# Fitting a minibinder to a PadR regulator

Let's begin with a tyrosine. It stands on a helix of our target, the transcription regulator PadR N-terminal domain-containing protein from Bacillota, with a proline and a glycine to one side and a pair of arginines to the other.

Here is the target: MCDEERHHEKRGCPGFKLERFMMPCLLLLLKERPSHGYELMERLLDFGFNECIDPGAVYRNLRRMEEEGLIISEWDTEGKGPAKRLYKLTDEGEEVLFTWAEHVKRQIKRMEYFLKRFDENFGEGR

And here is our starting binder, 83 residues long: GISREEVERLREQARRTLELLESGGGMTVAEAAEELRSIAEKLAESRDPKLRQIAADIMVYLGEGAMSEIVHKLWLAYLIRVL

Predicted structure:
């Protein structure tokens, strides 16, 4: 049940959209193992995201990441059927992945501070 | 450009394709890919840049030669939602 209605902060759901974190998720999946584009789409579902994935955004992100040197691709001709691109993480891509992980850690701390302050002033004794 | 009636027909085409693909033996993965290509080719004629972008993205997927039933279903479900 995926609703294509806008995902805006004004609807009281201030979390991050999958598209905001798609690039770091793709880097993480490629750190785990080299993958084809369609496999990355399938594996993104493992993050517990619903079927609202914008599949075009996956390919647009992969192209951008390759242009920036974060990943490389090779044609894989060993399988049955047409040749498919195999994407692999570069050293630069790994560095970016770890930078993103540090950024996420900092955002989690900020969110925890917000909740702490909220709870201290307006928690359980509401 | 394409009309709202044409867009609705494309949505219905996506819905039928997804149903057949899910029914096992109702449509092959290759046949579903051809339906996706047909839809994308029509969407590319739209004056709506959002629809043209969707078409371009589908063509990139198909042009990489991937034949994934799961990804075909993701595209079809997406089309049903956004068209």
């Amino acid at each position: 049940m995926c609703d294509e209605e806008r995902h805006h902060e004004k609807r009281g759901c201030p979390g991050f959209k999958l598209e905001r974190f798609m690039m770091p998720c793709l880097l993480l999946l490629l750190k785990e193992r080299p993958s084809h584009g369609y496999e990355l789409m399938e594996r993104l579902l493992d993050f517990g995201f619903n079927e609202c994935i914008d599949p075009g955004a996956v390919y647009r992100n992969l192209r951008r990441m390759e242009e920036e040197g974060l990943i490389i691709s090779e044609w894989d001709t060993e399988g049955k059927g047409p040749a498919k691109r195999l994407y692999k993480l570069t050293d630069e891509g790994e560095e970016v992945l770890f930078t993103w992980a540090e950024h996420v850690k900092r955002q989690i701390k900020r969110m925890e501070y917000f909740l702490k302050r909220f709870d201290e002033n307006f928690g359980e004794g509401r | 450009g394409i009309s709202r009636e044409e867009v609705e027909r494309l949505r219905e085409q996506a819905r039928r394709t997804l149903e057949l693909l899910e029914s096992g033996g109702g449509m092959t993965v290759a046949e579903a890919a051809e339906e996706l290509r047909s839809i994308a080719e029509k969407l590319a004629e739209s004056r709506d840049p959002k629809l043209r972008q969707i078409a371009a993205d589908i063509m990139v997927y198909l042009g990489e030669g991937a034949m994934s039933e799961i990804v075909h279903k993701l595209w079809l479900a997406y089309l049903i939602r956004v068209l």

Every structure and binding effect here is a computational prediction, with no experimental measurement behind it.

That tyrosine is the target's Tyr59, and the binder's third helix meets it with Val60, Tyr61 and Glu64. A binder loop then passes the target's Tyr38, and the fourth helix lies over the target's Met41, Pro55 and Gly56. We compare each variant with the best design so far, the incumbent.

## Around the target's Gly56 and Tyr59

We start by changing binder Asp57 to Asn. This third-helix aspartate rests on the target's Gly56 and forms a salt bridge with Arg60, although the target's negative Asp54 is close by. The substitution makes predicted binding much weaker. The model cannot place the variant reliably, which suggests that the attraction to Arg60 outweighs any repulsion from Asp54.

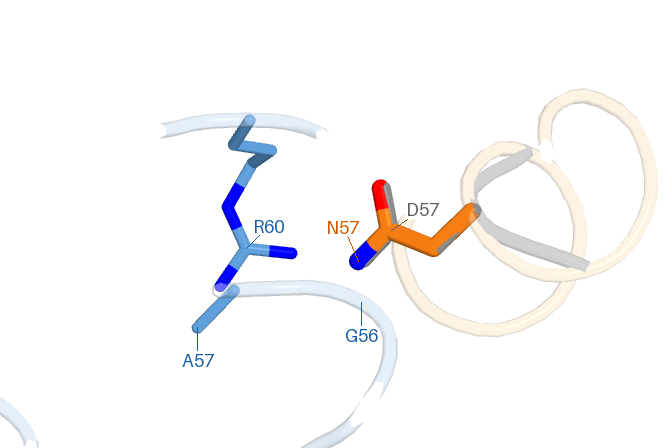
Asp57 to Asn, laid onto the earlier pose, with the old side chain gray, the new one orange, and target Gly56, Ala57 and Arg60 blue. The close-ups each come from a single predicted structure, whose polar contacts are dashed; the description keeps to bonds found in a majority of the models.

Now take binder Glu64 to Gly, removing a side chain that lies against the target's Tyr59. Per the model, binding falls below the incumbent's. No dependable pose emerges; glycine may both give up the packing and loosen the end of the helix.

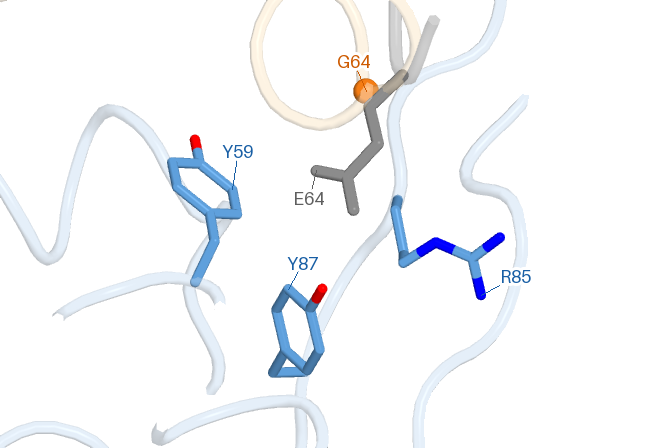
Glu64 to Gly, with target Tyr59, Arg85 and Tyr87.

On the fourth helix we try Trp75 to Val, where the binder's indole covers the target's Pro55 and Gly56. Given this substitution, the binder is predicted to bind far worse. Its placement becomes uncertain. Proline and glycine offer a fairly flat surface, and valine is probably too small to cover it.

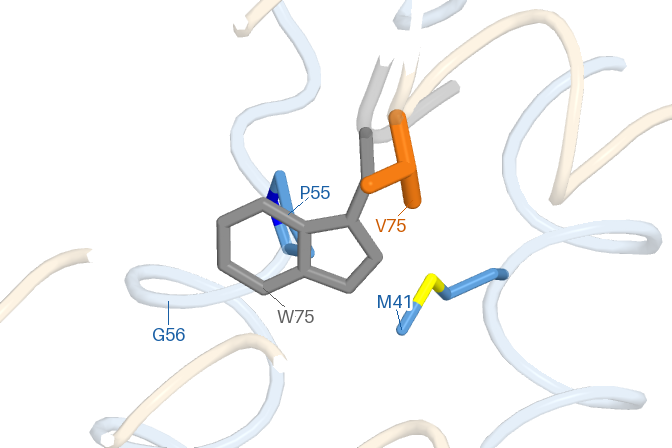
Trp75 to Val, with target Met41, Pro55 and Gly56.

Back beside the target's Tyr59, we change binder Glu64 to Val. With valine there, the binder is expected to bind much less tightly. Again we have no trustworthy contacts to read, but a short, branched side chain plausibly lacks the reach and polar tip this position needs.

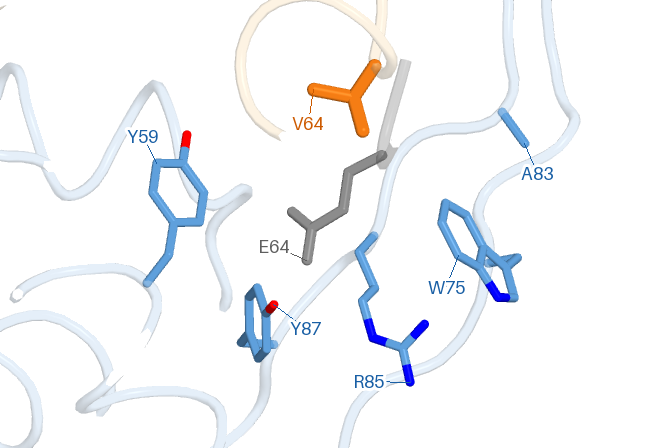
Glu64 to Val, with target Tyr59, Trp75, Arg85 and Tyr87.

Binder Tyr61 also leans on the target's Tyr59. Changing Tyr61 to Lys makes computed binding much weaker. The model finds no convincing arrangement, perhaps because a flexible, charged chain is a poor replacement for one ring against another. The starting design is still our incumbent.

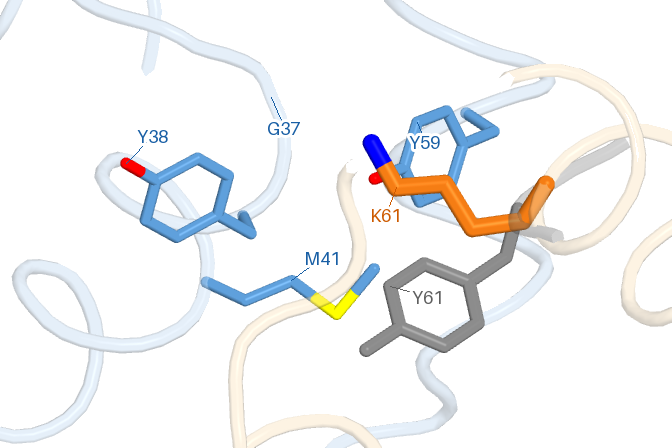
Tyr61 to Lys, laid onto the earlier pose, with target Gly37, Tyr38, Met41 and Tyr59.

## The target's charged side chains: Arg63, Arg85 and Glu51

Consider Ala56 to Glu, on the binder's third helix, where the alanine has no lasting contact with the target. Per the model, binding rises sharply, and this variant becomes the incumbent. The new glutamate forms a salt bridge with the target's Arg63. Further along, binder Glu64 now settles against the target's Arg85 and Tyr87, and its backbone hydrogen-bonds to that of Arg85. The added charge pair probably helps seat the whole helix.

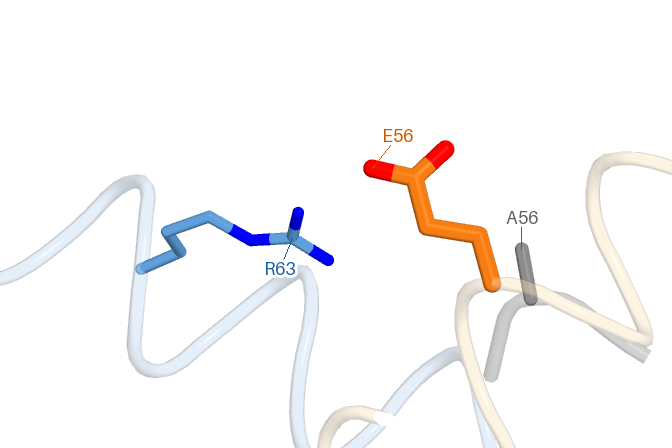
Ala56 to Glu, with target Arg63.

Carrying Glu56 forward, we change binder Glu64 to Asp. The glutamate touches the target's Tyr59, Arg85 and Tyr87, with hydrogen bonds to Tyr87 and the Arg85 backbone. Given the shorter acid, the binder is predicted to bind worse. Aspartate keeps those contacts and even adds a salt bridge to Arg85, but binder Ala66 loses touch with the target's His36. Perhaps the shorter reach tugs the neighbouring loop out of place.

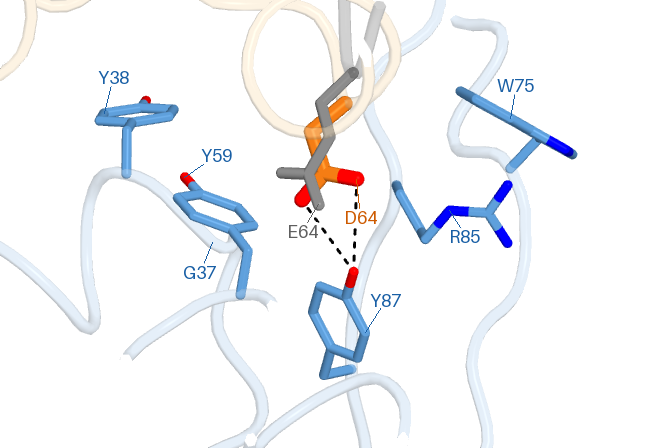
Glu64 to Asp, with target Tyr59, Arg85 and Tyr87 among the surrounding residues.

Next is binder Val60 to Asp, replacing a nonpolar side chain that sits against the target's Tyr59. With this substitution, the binder is expected to bind less tightly. The aspartate leaves Tyr59 and pairs with the target's Arg63, while binder Glu56 loses its own bridge to that arginine. We seem to have paid with useful packing merely to move a salt bridge.

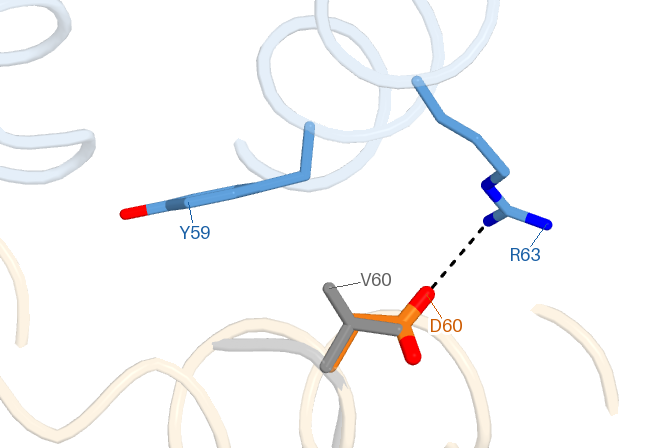
Val60 to Asp, with target Tyr59 and Arg63.

On the fourth helix, binder Ala77 makes no consistent contact with the target. Changing Ala77 to Arg leaves predicted binding about the same. The arginine reaches the target's Glu51 to form a salt bridge, but the one between binder Glu56 and target Arg63 disappears. Gain and loss may cancel, and the incumbent keeps its alanine.

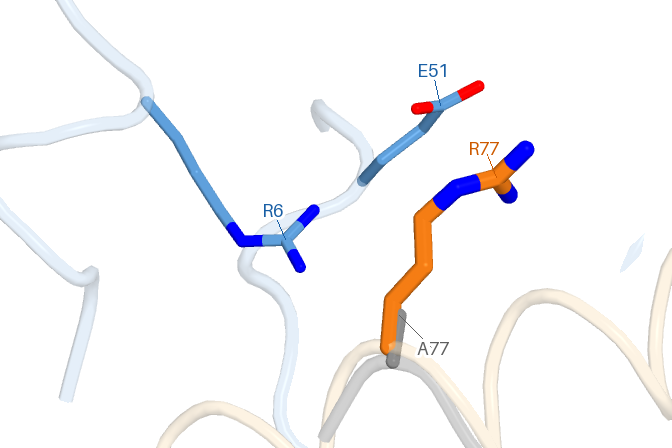
Ala77 to Arg, with target Arg6 and Glu51.

## From the target's Pro55 across to Tyr87

Now we change binder Trp75 to Phe, putting a smaller ring where the indole lies over the target's Pro55 and Gly56. Per the model, binding moves upward, so Phe75 joins Glu56 in the incumbent. Phenylalanine keeps both contacts and also touches the target's Tyr59. Elsewhere, binder Gln53 and Asp57 gain packing against target Arg60, and binder Leu74 against Pro55. A likely reading is that the ring is broad enough to cover this patch, unlike valine, yet compact enough to let its neighbours close in.

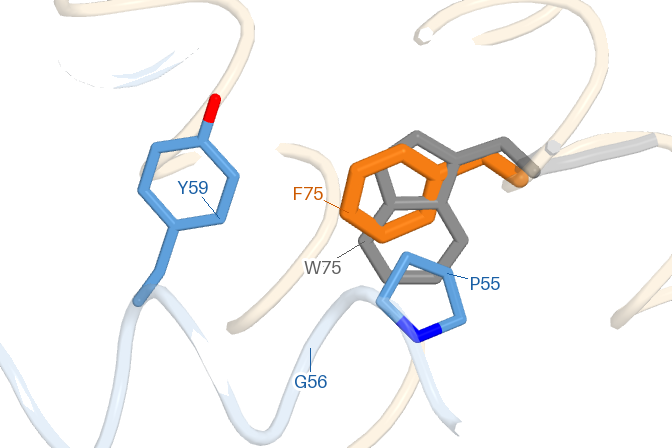
Trp75 to Phe, with target Pro55, Gly56 and Tyr59.

In this new setting we revisit binder Glu64 to Asp. The glutamate still engages the target's Tyr59, Arg85 and Tyr87, and also hydrogen-bonds to the backbone of target Gly37. If the binder is given aspartate, the prediction is that it binds worse. A salt bridge to Arg85 appears, but the Gly37 bond goes, as does the packing on Tyr87, although the hydrogen bond to that tyrosine survives. Reach appears to matter more here than an extra charge pair.

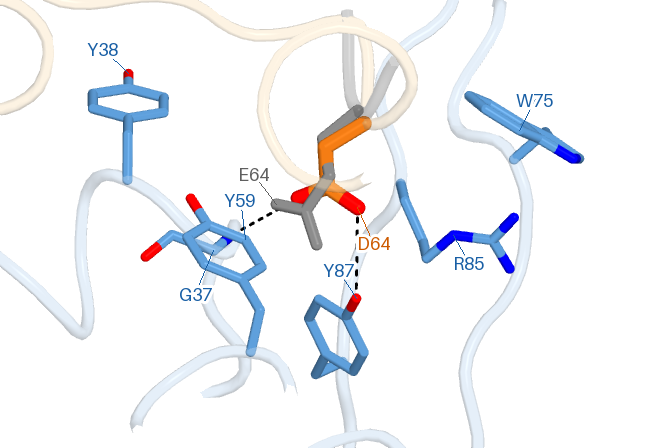
Glu64 to Asp, with target residues including Gly37, Tyr59, Arg85 and Tyr87.

We also revisit binder Val60 to Asp, with the valine still resting on the target's Tyr59. This variant is expected to bind less tightly than the incumbent. Aspartate again trades Tyr59 for a salt bridge with target Arg63, but this time binder Glu56 keeps its bridge. That points to the lost nonpolar contact as the common cost.

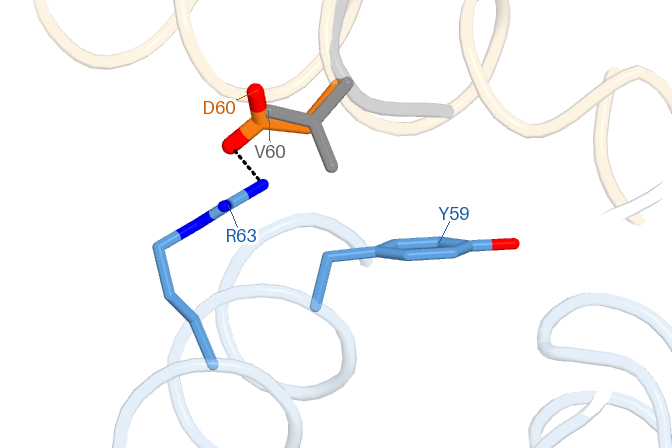
Val60 to Asp, beside target Tyr59 and Arg63.

## The binder's loop and its flanking helices

In the loop, binder Met67 only grazes the target's Tyr38. Changing Met67 to Phe makes no appreciable difference to predicted binding. The ring finds no stable partner on the target, so this side chain probably contributes little, and methionine stays.

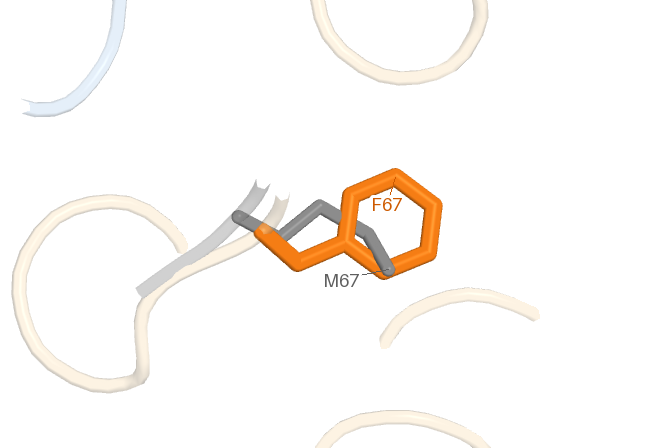
Met67 to Phe, with no target residue near enough to be drawn.

On the third helix we try binder Gln53 to Asp, where the glutamine lies along the target's Arg60. Per the model, binding drops relative to the incumbent. You might expect an acid to pair with that arginine, but the aspartate holds no contact with the target, presumably because it is too short.

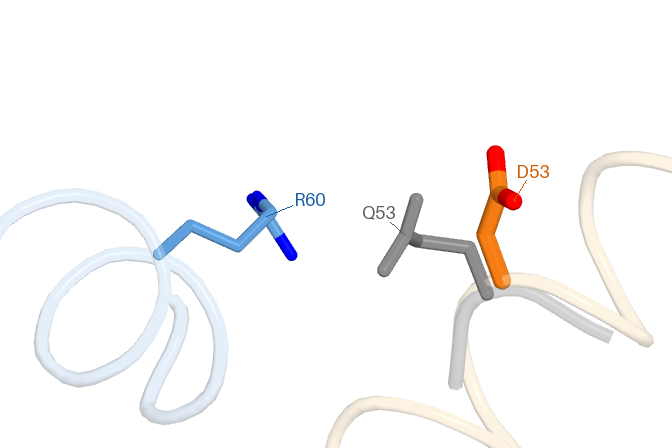
Gln53 to Asp, with target Arg60.

Over on the fourth helix, we change binder Leu74 to Lys. The leucine nestles among the target's Met41, Glu51 and Pro55. Given lysine, the binder is predicted to bind worse. The new side chain keeps Met41 and reaches the target's Leu45, but gives up Pro55 and Glu51, forming no salt bridge. This largely greasy spot seems better filled by a branched hydrocarbon.

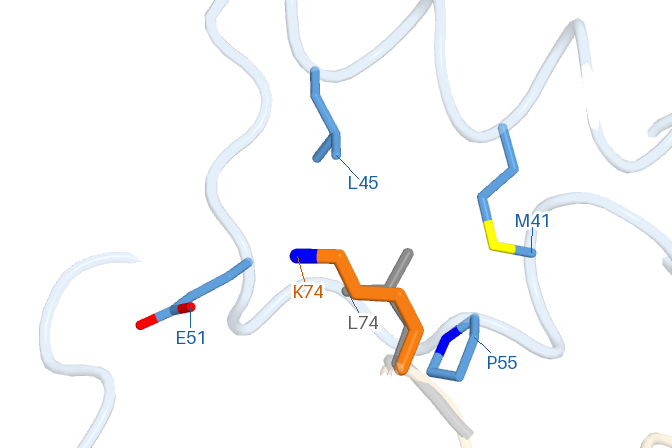
Leu74 to Lys, with target Met41, Leu45, Glu51 and Pro55.

Now take binder Tyr61 to Glu, replacing the ring that leans on the target's Tyr59. With this substitution, the binder is expected to bind far less tightly. The glutamate still touches Tyr59 and bridges to target Arg63, but the pose shifts. Binder Val60 and Glu64 come off Tyr59, and Glu56 loses Arg63. New contacts from binder Ala66, Ile70 and Val71 to target Trp75, Tyr38 and Tyr59, respectively, do not compensate. Since lysine also fares badly here, the ring probably helps hold the binder in register.

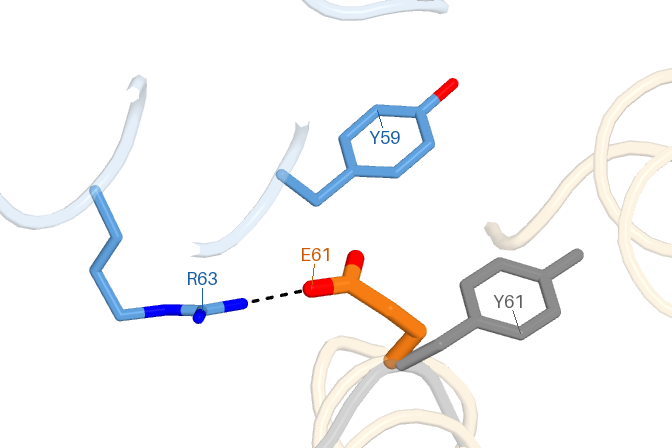
Tyr61 to Glu, with the old binder laid onto the new pose, beside target Tyr59 and Arg63.

## The whole interface

The best design overall carries Ala56 to Glu and Trp75 to Phe. It is predicted to bind far better than the start, and its interface is modelled with confidence.

Here is its sequence: GISREEVERLREQARRTLELLESGGGMTVAEAAEELRSIAEKLAESRDPKLRQIAEDIMVYLGEGAMSEIVHKLFLAYLIRVL

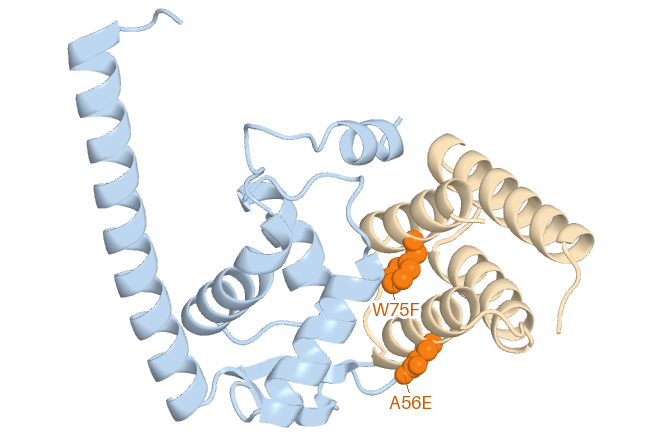
The final complex, with the target pale blue, the binder pale orange, and the substituted side chains Glu56 and Phe75 as orange spheres.

So what does this target want? The predictions favor a binder that surrounds the target's Tyr59, with a nonpolar side chain at binder position 60, an aromatic ring at 61, and a glutamate at 64 long enough to reach target Gly37 and Tyr87. Over the target's Pro55, they favor leucine at 74 and a ring at 75, with phenylalanine ahead of tryptophan. Beside that core, they favor acids at binder positions 56 and 57, facing the target's Arg63 and Arg60, and glutamine over aspartate at 53.

They argue against putting charge into the binder's packing positions 60, 61 and 74, neutralizing Asp57, shortening Glu64, or shrinking position 75 to a small aliphatic residue. And in these predictions, a new salt bridge helps only when the contacts already in place survive.